Interviewer: The target is a hemerythrin-like domain-containing protein from Flavobacteriaceae: MGTRLNSSAKKSSKLNLVLEEHHHALQVCSRIREGLKNDVELERIRAYTNWFQTHYLEPHFEIEEKYIFPRLGYNLRVKRALANHRRIRKLLSCGCADEKVLNLLEEELAAHIRFEERILFKEISDKKELAELEKQHQSLSFSEENWKDPFWA

The starting minibinder is: SEPEIMARDFFISSASLEAFLRRYKRFLAEQEKKATTPEGKRVFAKLKQVYQIGKDALAAGETDEDAILARIEAVLAQ

Co-folded model of the target and the binder:
């Protein structure tokens, strides 16, 4: 066990937990796209997106809304981020898990994450703010080991 | 202005030129309805030029997104 534990420590020292969650969500978006391309049964894809919402996306949105967005102020870009969260929640709560809804979900979520990383989070002025946000976030578990239907593999 | 900021943001947040054009076209249609004053129409004309830059870049097979963004920013700065 002594050969590569140090690479995990290096990764942790560069880690912003919110950004790591964004990488996971982009991966989920890719898996939805692949499932749709490969004609995976829509109910299997919908089950995955419901599981993802409950275990990861909703807690992530709540952290952003409670701790990140208030520090950025109430401006055009924060209003767009909040509107994106509402639209994505609506797509996730739709009773019809058809292909059109799933396509819109992955497209809107991926675009929203890029908006946050490339534009909105650039307004966070220093690492002190990021360190404070990470303290609020460290209690969440992000393991997918309990998901049993990797239809994208 | 807010529409000009949003136009730049749409380009930066898109995964591809095709995704940009698809999502930006809806934004452009919404802005056309709001462009009722002379200044609003001037801003809308800039937004149309941004769309055309993206269309031309896609047709040309351009892959240098920084170069495309620079052209978009130049139009928006006018």

Designer: Every structure and binding change here is a computational prediction, not an observation.

Interviewer: What does A15->P do? The binder's A15 sits in a loop, against target R114.

Designer: It is predicted to stabilize the complex, and this variant becomes the working design. Proline touches target A111 as well as R114, while binder A19 meets target E107 and binder E65 forms a salt bridge with target R118. The ring probably stiffens the loop while adding contact surface.

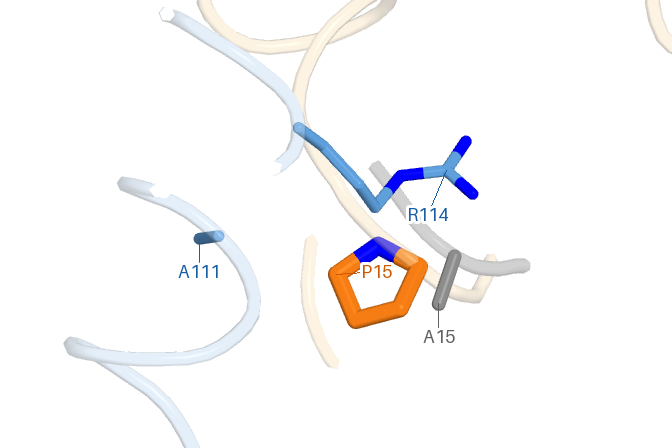
A15->P beside target A111 and R114, with the old side chain gray, the new one orange and target residues blue. The close-ups each come from a single predicted structure, whose polar contacts are dashed; the description keeps to bonds found in a majority of the models.

Interviewer: And F10->I + A19->S? F10, in helix 1, grazes target R80, and A19, in helix 2, rests on target E107.

Designer: Predicted binding is essentially unchanged, so neither is kept. Isoleucine still grazes R80. Serine hydrogen-bonds to E107, but binder R23 loses its salt bridge to target E108, which may cancel any gain.

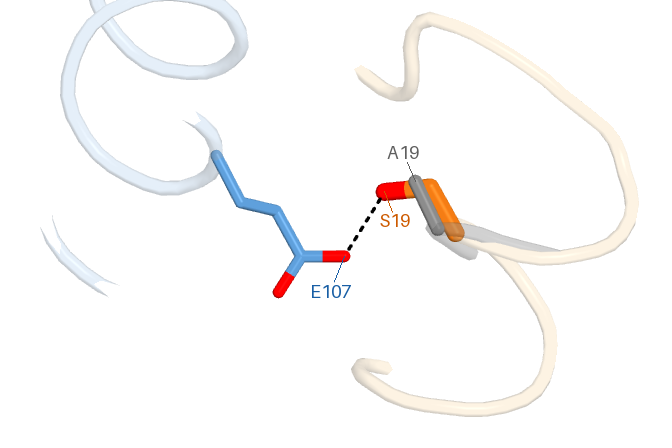
A19->S beside target E107.

Interviewer: What about D9->A + R22->K? D9, in helix 1, pairs with target R77 and R80 and touches I119. R22, in helix 2, pairs with target E107 and lies near R33.

Designer: Predicted binding is sharply reduced, with no reliable placement of the binder. Removing an acid from beside two arginines is a plausible cause, though the lysine could contribute.

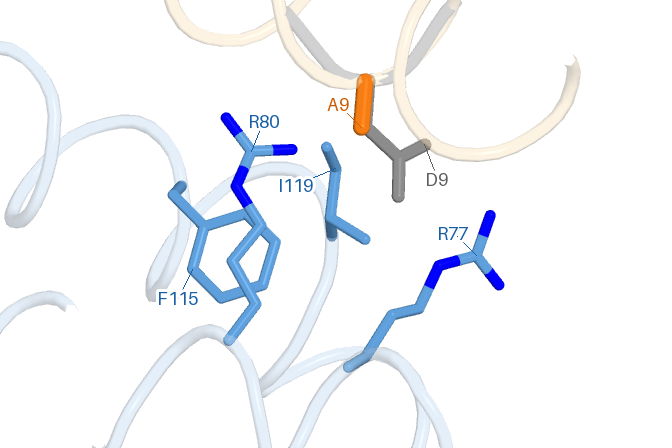
D9->A overlaid on the earlier pose, with target R77, R80, F115 and I119.

Interviewer: How does E2->R + R22->Q fare? E2, early in helix 1, leans on target L76, and R22 has that salt bridge to E107.

Designer: The pair is predicted to destabilize the complex greatly, and the bound arrangement is uncertain. Glutamine cannot form the salt bridge, and the new arginine brings positive charge toward a basic stretch of the target. Either could be responsible.

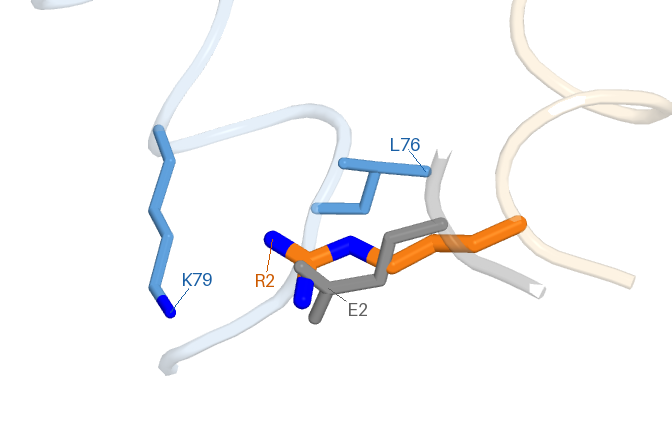
E2->R near target L76 and K79.

Interviewer: Take I12->V. This helix 1 residue lies against target R118 and I119, with a backbone hydrogen bond to R118.

Designer: Predicted binding stays about level, and I12 remains. Valine preserves those contacts, so a slightly smaller hydrophobic group seems adequate. Binder D9 gains contact with target F115, while the salt bridges from D9 to target R80 and binder E65 to R118 disappear.

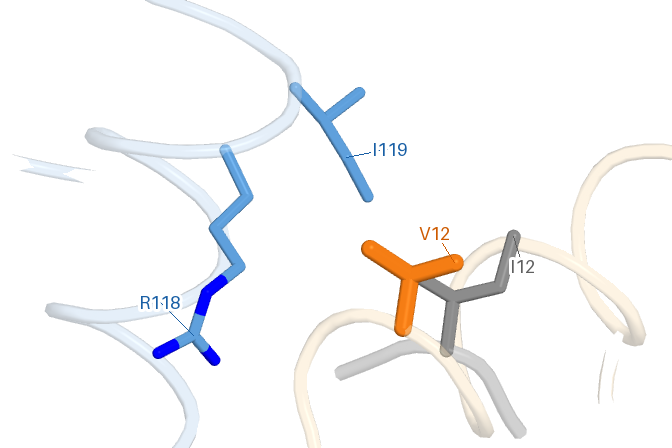
I12->V beside target R118 and I119.

Interviewer: What happens with F10->P, where the phenylalanine only brushes target R80?

Designer: Predicted binding falls steeply, and no dependable pose emerges. Since isoleucine appears tolerated here, the likely problem is the backbone: proline lacks the amide hydrogen that a helix needs.

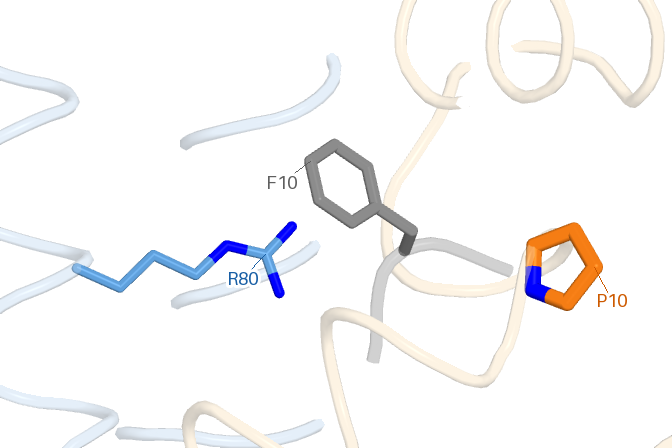
F10->P overlaid on the earlier pose, with target R80.

Interviewer: And I12->M + S13->T? I12 contacts target R118 and I119. S13, at the end of helix 1, sits against target R114 and F115, with a backbone hydrogen bond to R114.

Designer: Together they are predicted to destabilize the complex severely. Methionine keeps the backbone bond to R118 but packs only against I119, and threonine loses the bond to R114. Binder M6 and A19 also leave target L76 and E107, respectively. Either new side chain may fit poorly.

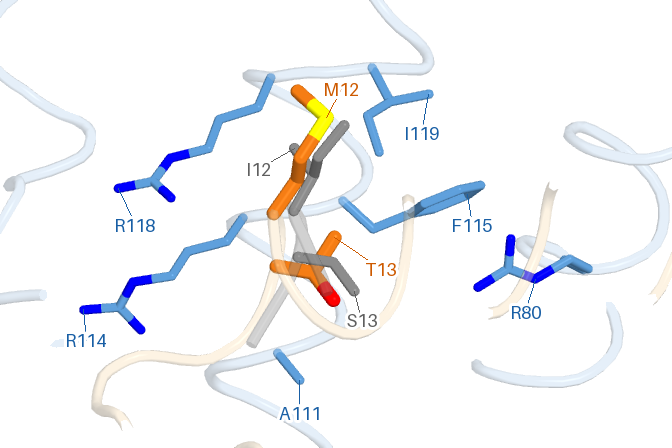
I12->M + S13->T among target R114, F115, R118 and I119.

Interviewer: What about S13->T alone, at that same contact with target R114 and F115?

Designer: That is enough to reduce predicted binding greatly. Threonine retains F115 but loses R114, and binder P15, A19 and R23 each lose a contact, although I12 gains a backbone bond to R114. The extra methyl group probably crowds a tight spot.

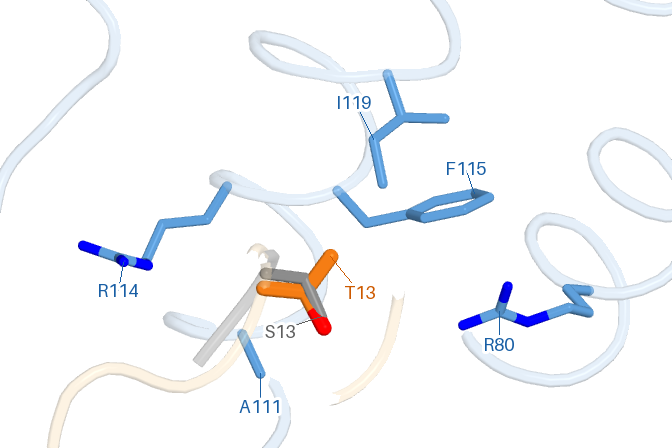
S13->T among target R80, A111, R114, F115 and I119.

Interviewer: Consider S13->A + A19->Y. The serine meets target R114 and F115, and the alanine meets target E107.

Designer: Predicted binding is improved, and both join P15 in the working design. A13 keeps the F115 contact and the backbone bond to R114. Y19 spreads across target E107, E108 and A111, hydrogen-bonding to E108. The binder shifts: its I12 backbone bond moves from target R118 to R114, its E65 gains a salt bridge to R114, its D9 loses the one to R80, and its R23 leaves A111. Alanine may suit the tight spot while tyrosine covers more surface, but this variant cannot separate their effects.

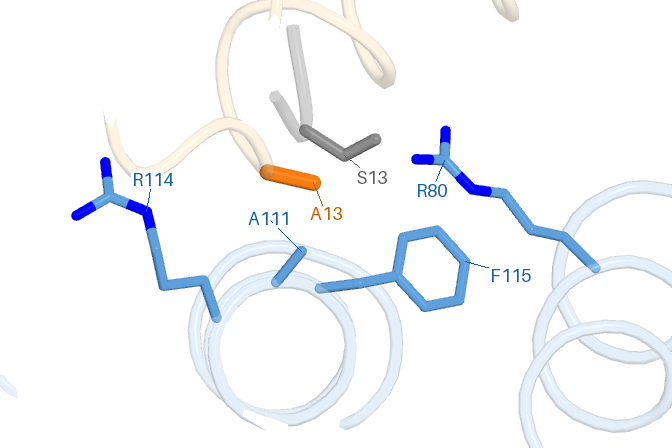
S13->A among target R80, A111, R114 and F115.

Interviewer: What of D9->M + E65->D? D9 now pairs with target R77 and touches I119, while E65, in helix 4, bridges target R114 and R118.

Designer: A large destabilization is predicted. Methionine keeps I119 but cannot pair with R77, and the shorter aspartate reaches only R114. Binder I12 also loses its backbone bond. The missing salt bridges probably matter, though their shares are unknown.

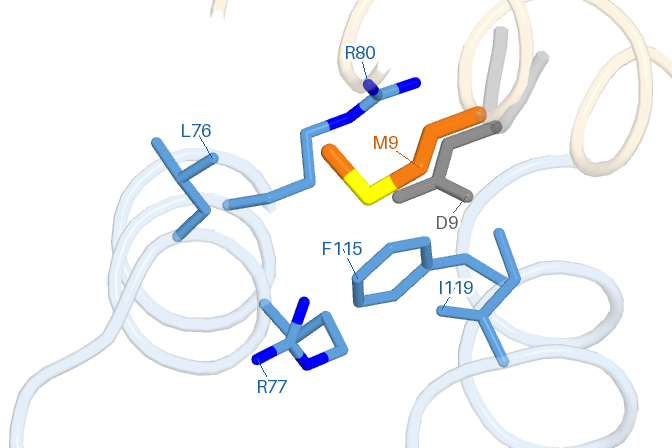
D9->M among target L76, R77, R80, F115 and I119.

Interviewer: How about Y19->S, replacing the ring that lies across target E107, E108 and A111?

Designer: Predicted binding is reduced. Serine touches and hydrogen-bonds to E107 alone, and the pose shifts. Binder M6 and R23 pick up contacts, but these apparently cannot replace tyrosine's reach.

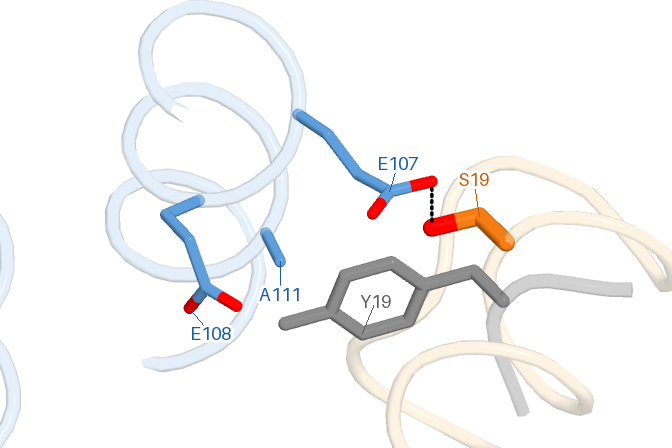
Y19->S beside target E107, E108 and A111.

Interviewer: And L17->I + R22->M, both in helix 2? L17 has no consistent target contact, and R22 pairs with target E107.

Designer: This variant is predicted to destabilize the complex. Isoleucine makes no lasting contact either, and methionine only skims target L104 and E107. The lost salt bridge is the likelier cause, though isoleucine could affect the helix.

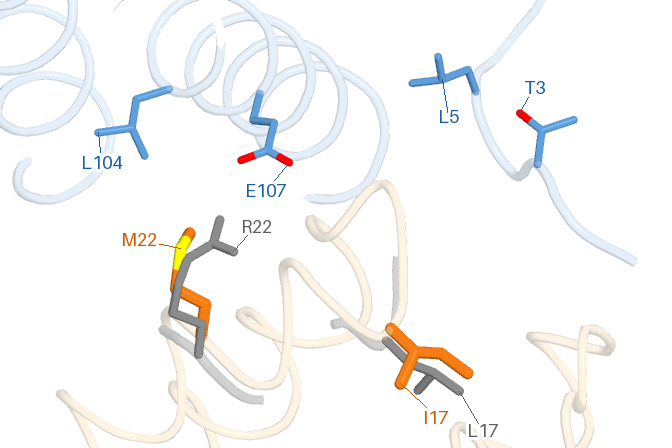
L17->I + R22->M with target T3, L5, L104 and E107.

Interviewer: What does R22->H do by itself, opposite target E107?

Designer: It lowers predicted binding. Histidine, shorter and mostly neutral, finds no stable partner on the target. That suggests arginine's length and charge both help here.

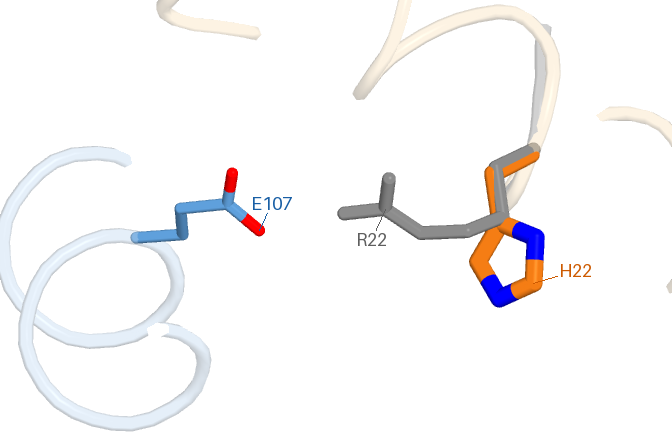
R22->H near target E107.

Interviewer: What about S14->D + E18->N? S14, in the loop, has a backbone hydrogen bond to target R114. E18, in helix 2, has no regular target partner.

Designer: Predicted binding is much reduced. Aspartate only brushes target A111, R114 and R118, and asparagine stays unengaged. The binder shifts, pulling its Y19 off target E108 and A111 and bringing its R23 near the similarly charged target R80. The loop may accommodate aspartate poorly despite the nearby arginines, but neither mutation is tested alone.

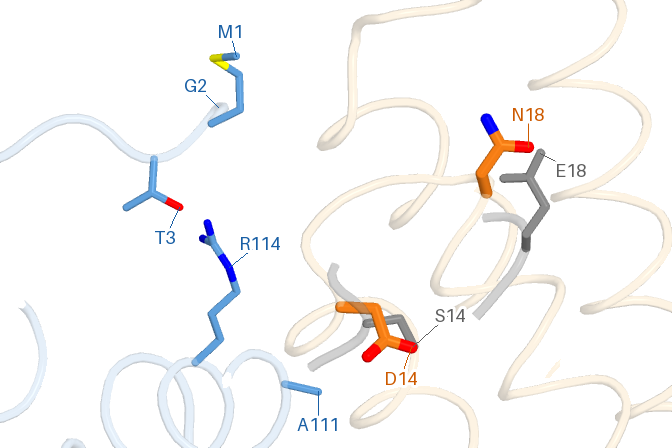
S14->D + E18->N with target M1, G2, T3, A111 and R114.

Interviewer: How does Y19->I compare, given tyrosine's contacts with target E107, E108 and A111?

Designer: The complex is predicted to be less stable. Isoleucine touches only E107, although binder M6, P15 and R23 gain contacts. Hydrophobic bulk alone seems a poor substitute for a long ring with a hydroxyl group.

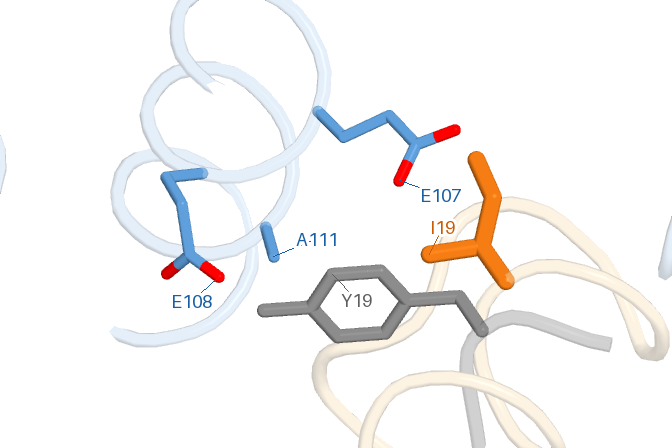
Y19->I beside target E107, E108 and A111.

Interviewer: And F10->Y? The phenylalanine now rests against target R80.

Designer: There is no appreciable change in predicted binding, so F10 stays. Tyrosine also rests on R80, and its hydroxyl appears to add nothing.

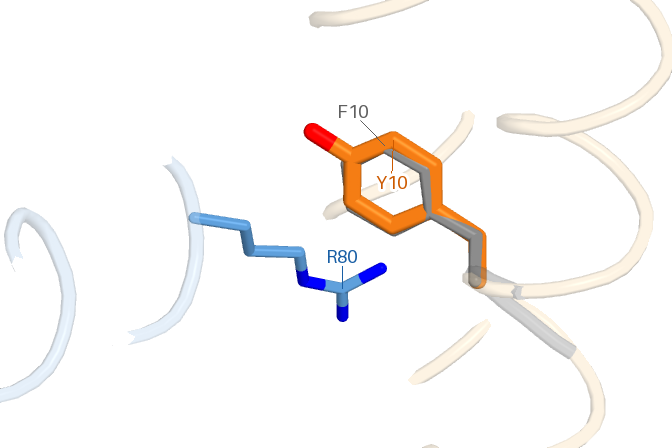
F10->Y beside target R80.

Interviewer: Which design comes out best?

Designer: The one carrying A15->P + S13->A + A19->Y, whose predicted binding is greatly improved over the start: SEPEIMARDFFIASPSLEYFLRRYKRFLAEQEKKATTPEGKRVFAKLKQVYQIGKDALAAGETDEDAILARIEAVLAQ

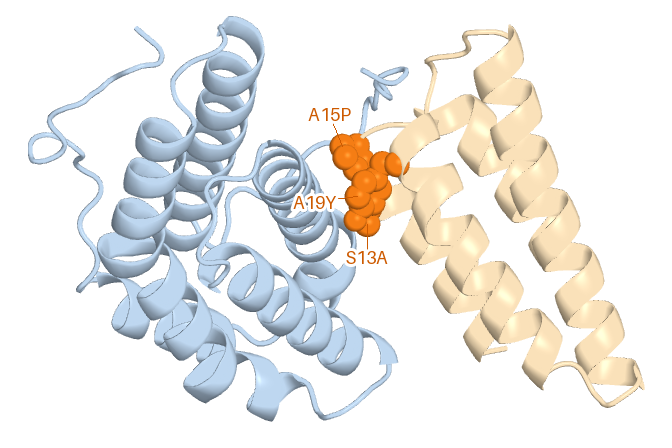
The final complex, with the target pale blue, the binder pale orange and the changed side chains A13, P15 and Y19 as orange spheres.

Interviewer: So what does this target want from a binder?

Designer: The predictions favor matching its charged patches: acidic binder D9 and E65 facing target R77, R114 and R118, and binder R22 and R23 facing target E107 and E108. Helix 1 supplies hydrophobic contact, with I5 and M6 on target L76, and isoleucine or valine at position 12 on target R118 and I119.

They also favor a small, unbranched residue at binder position 13, proline at 15, backbone hydrogen bonds from positions 12 to 14 to target R114, and tyrosine at 19. Position 10 accepts either phenylalanine or tyrosine. They disfavor proline at 10, threonine at 13, smaller replacements for Y19, and variants that remove the charge from D9 or R22.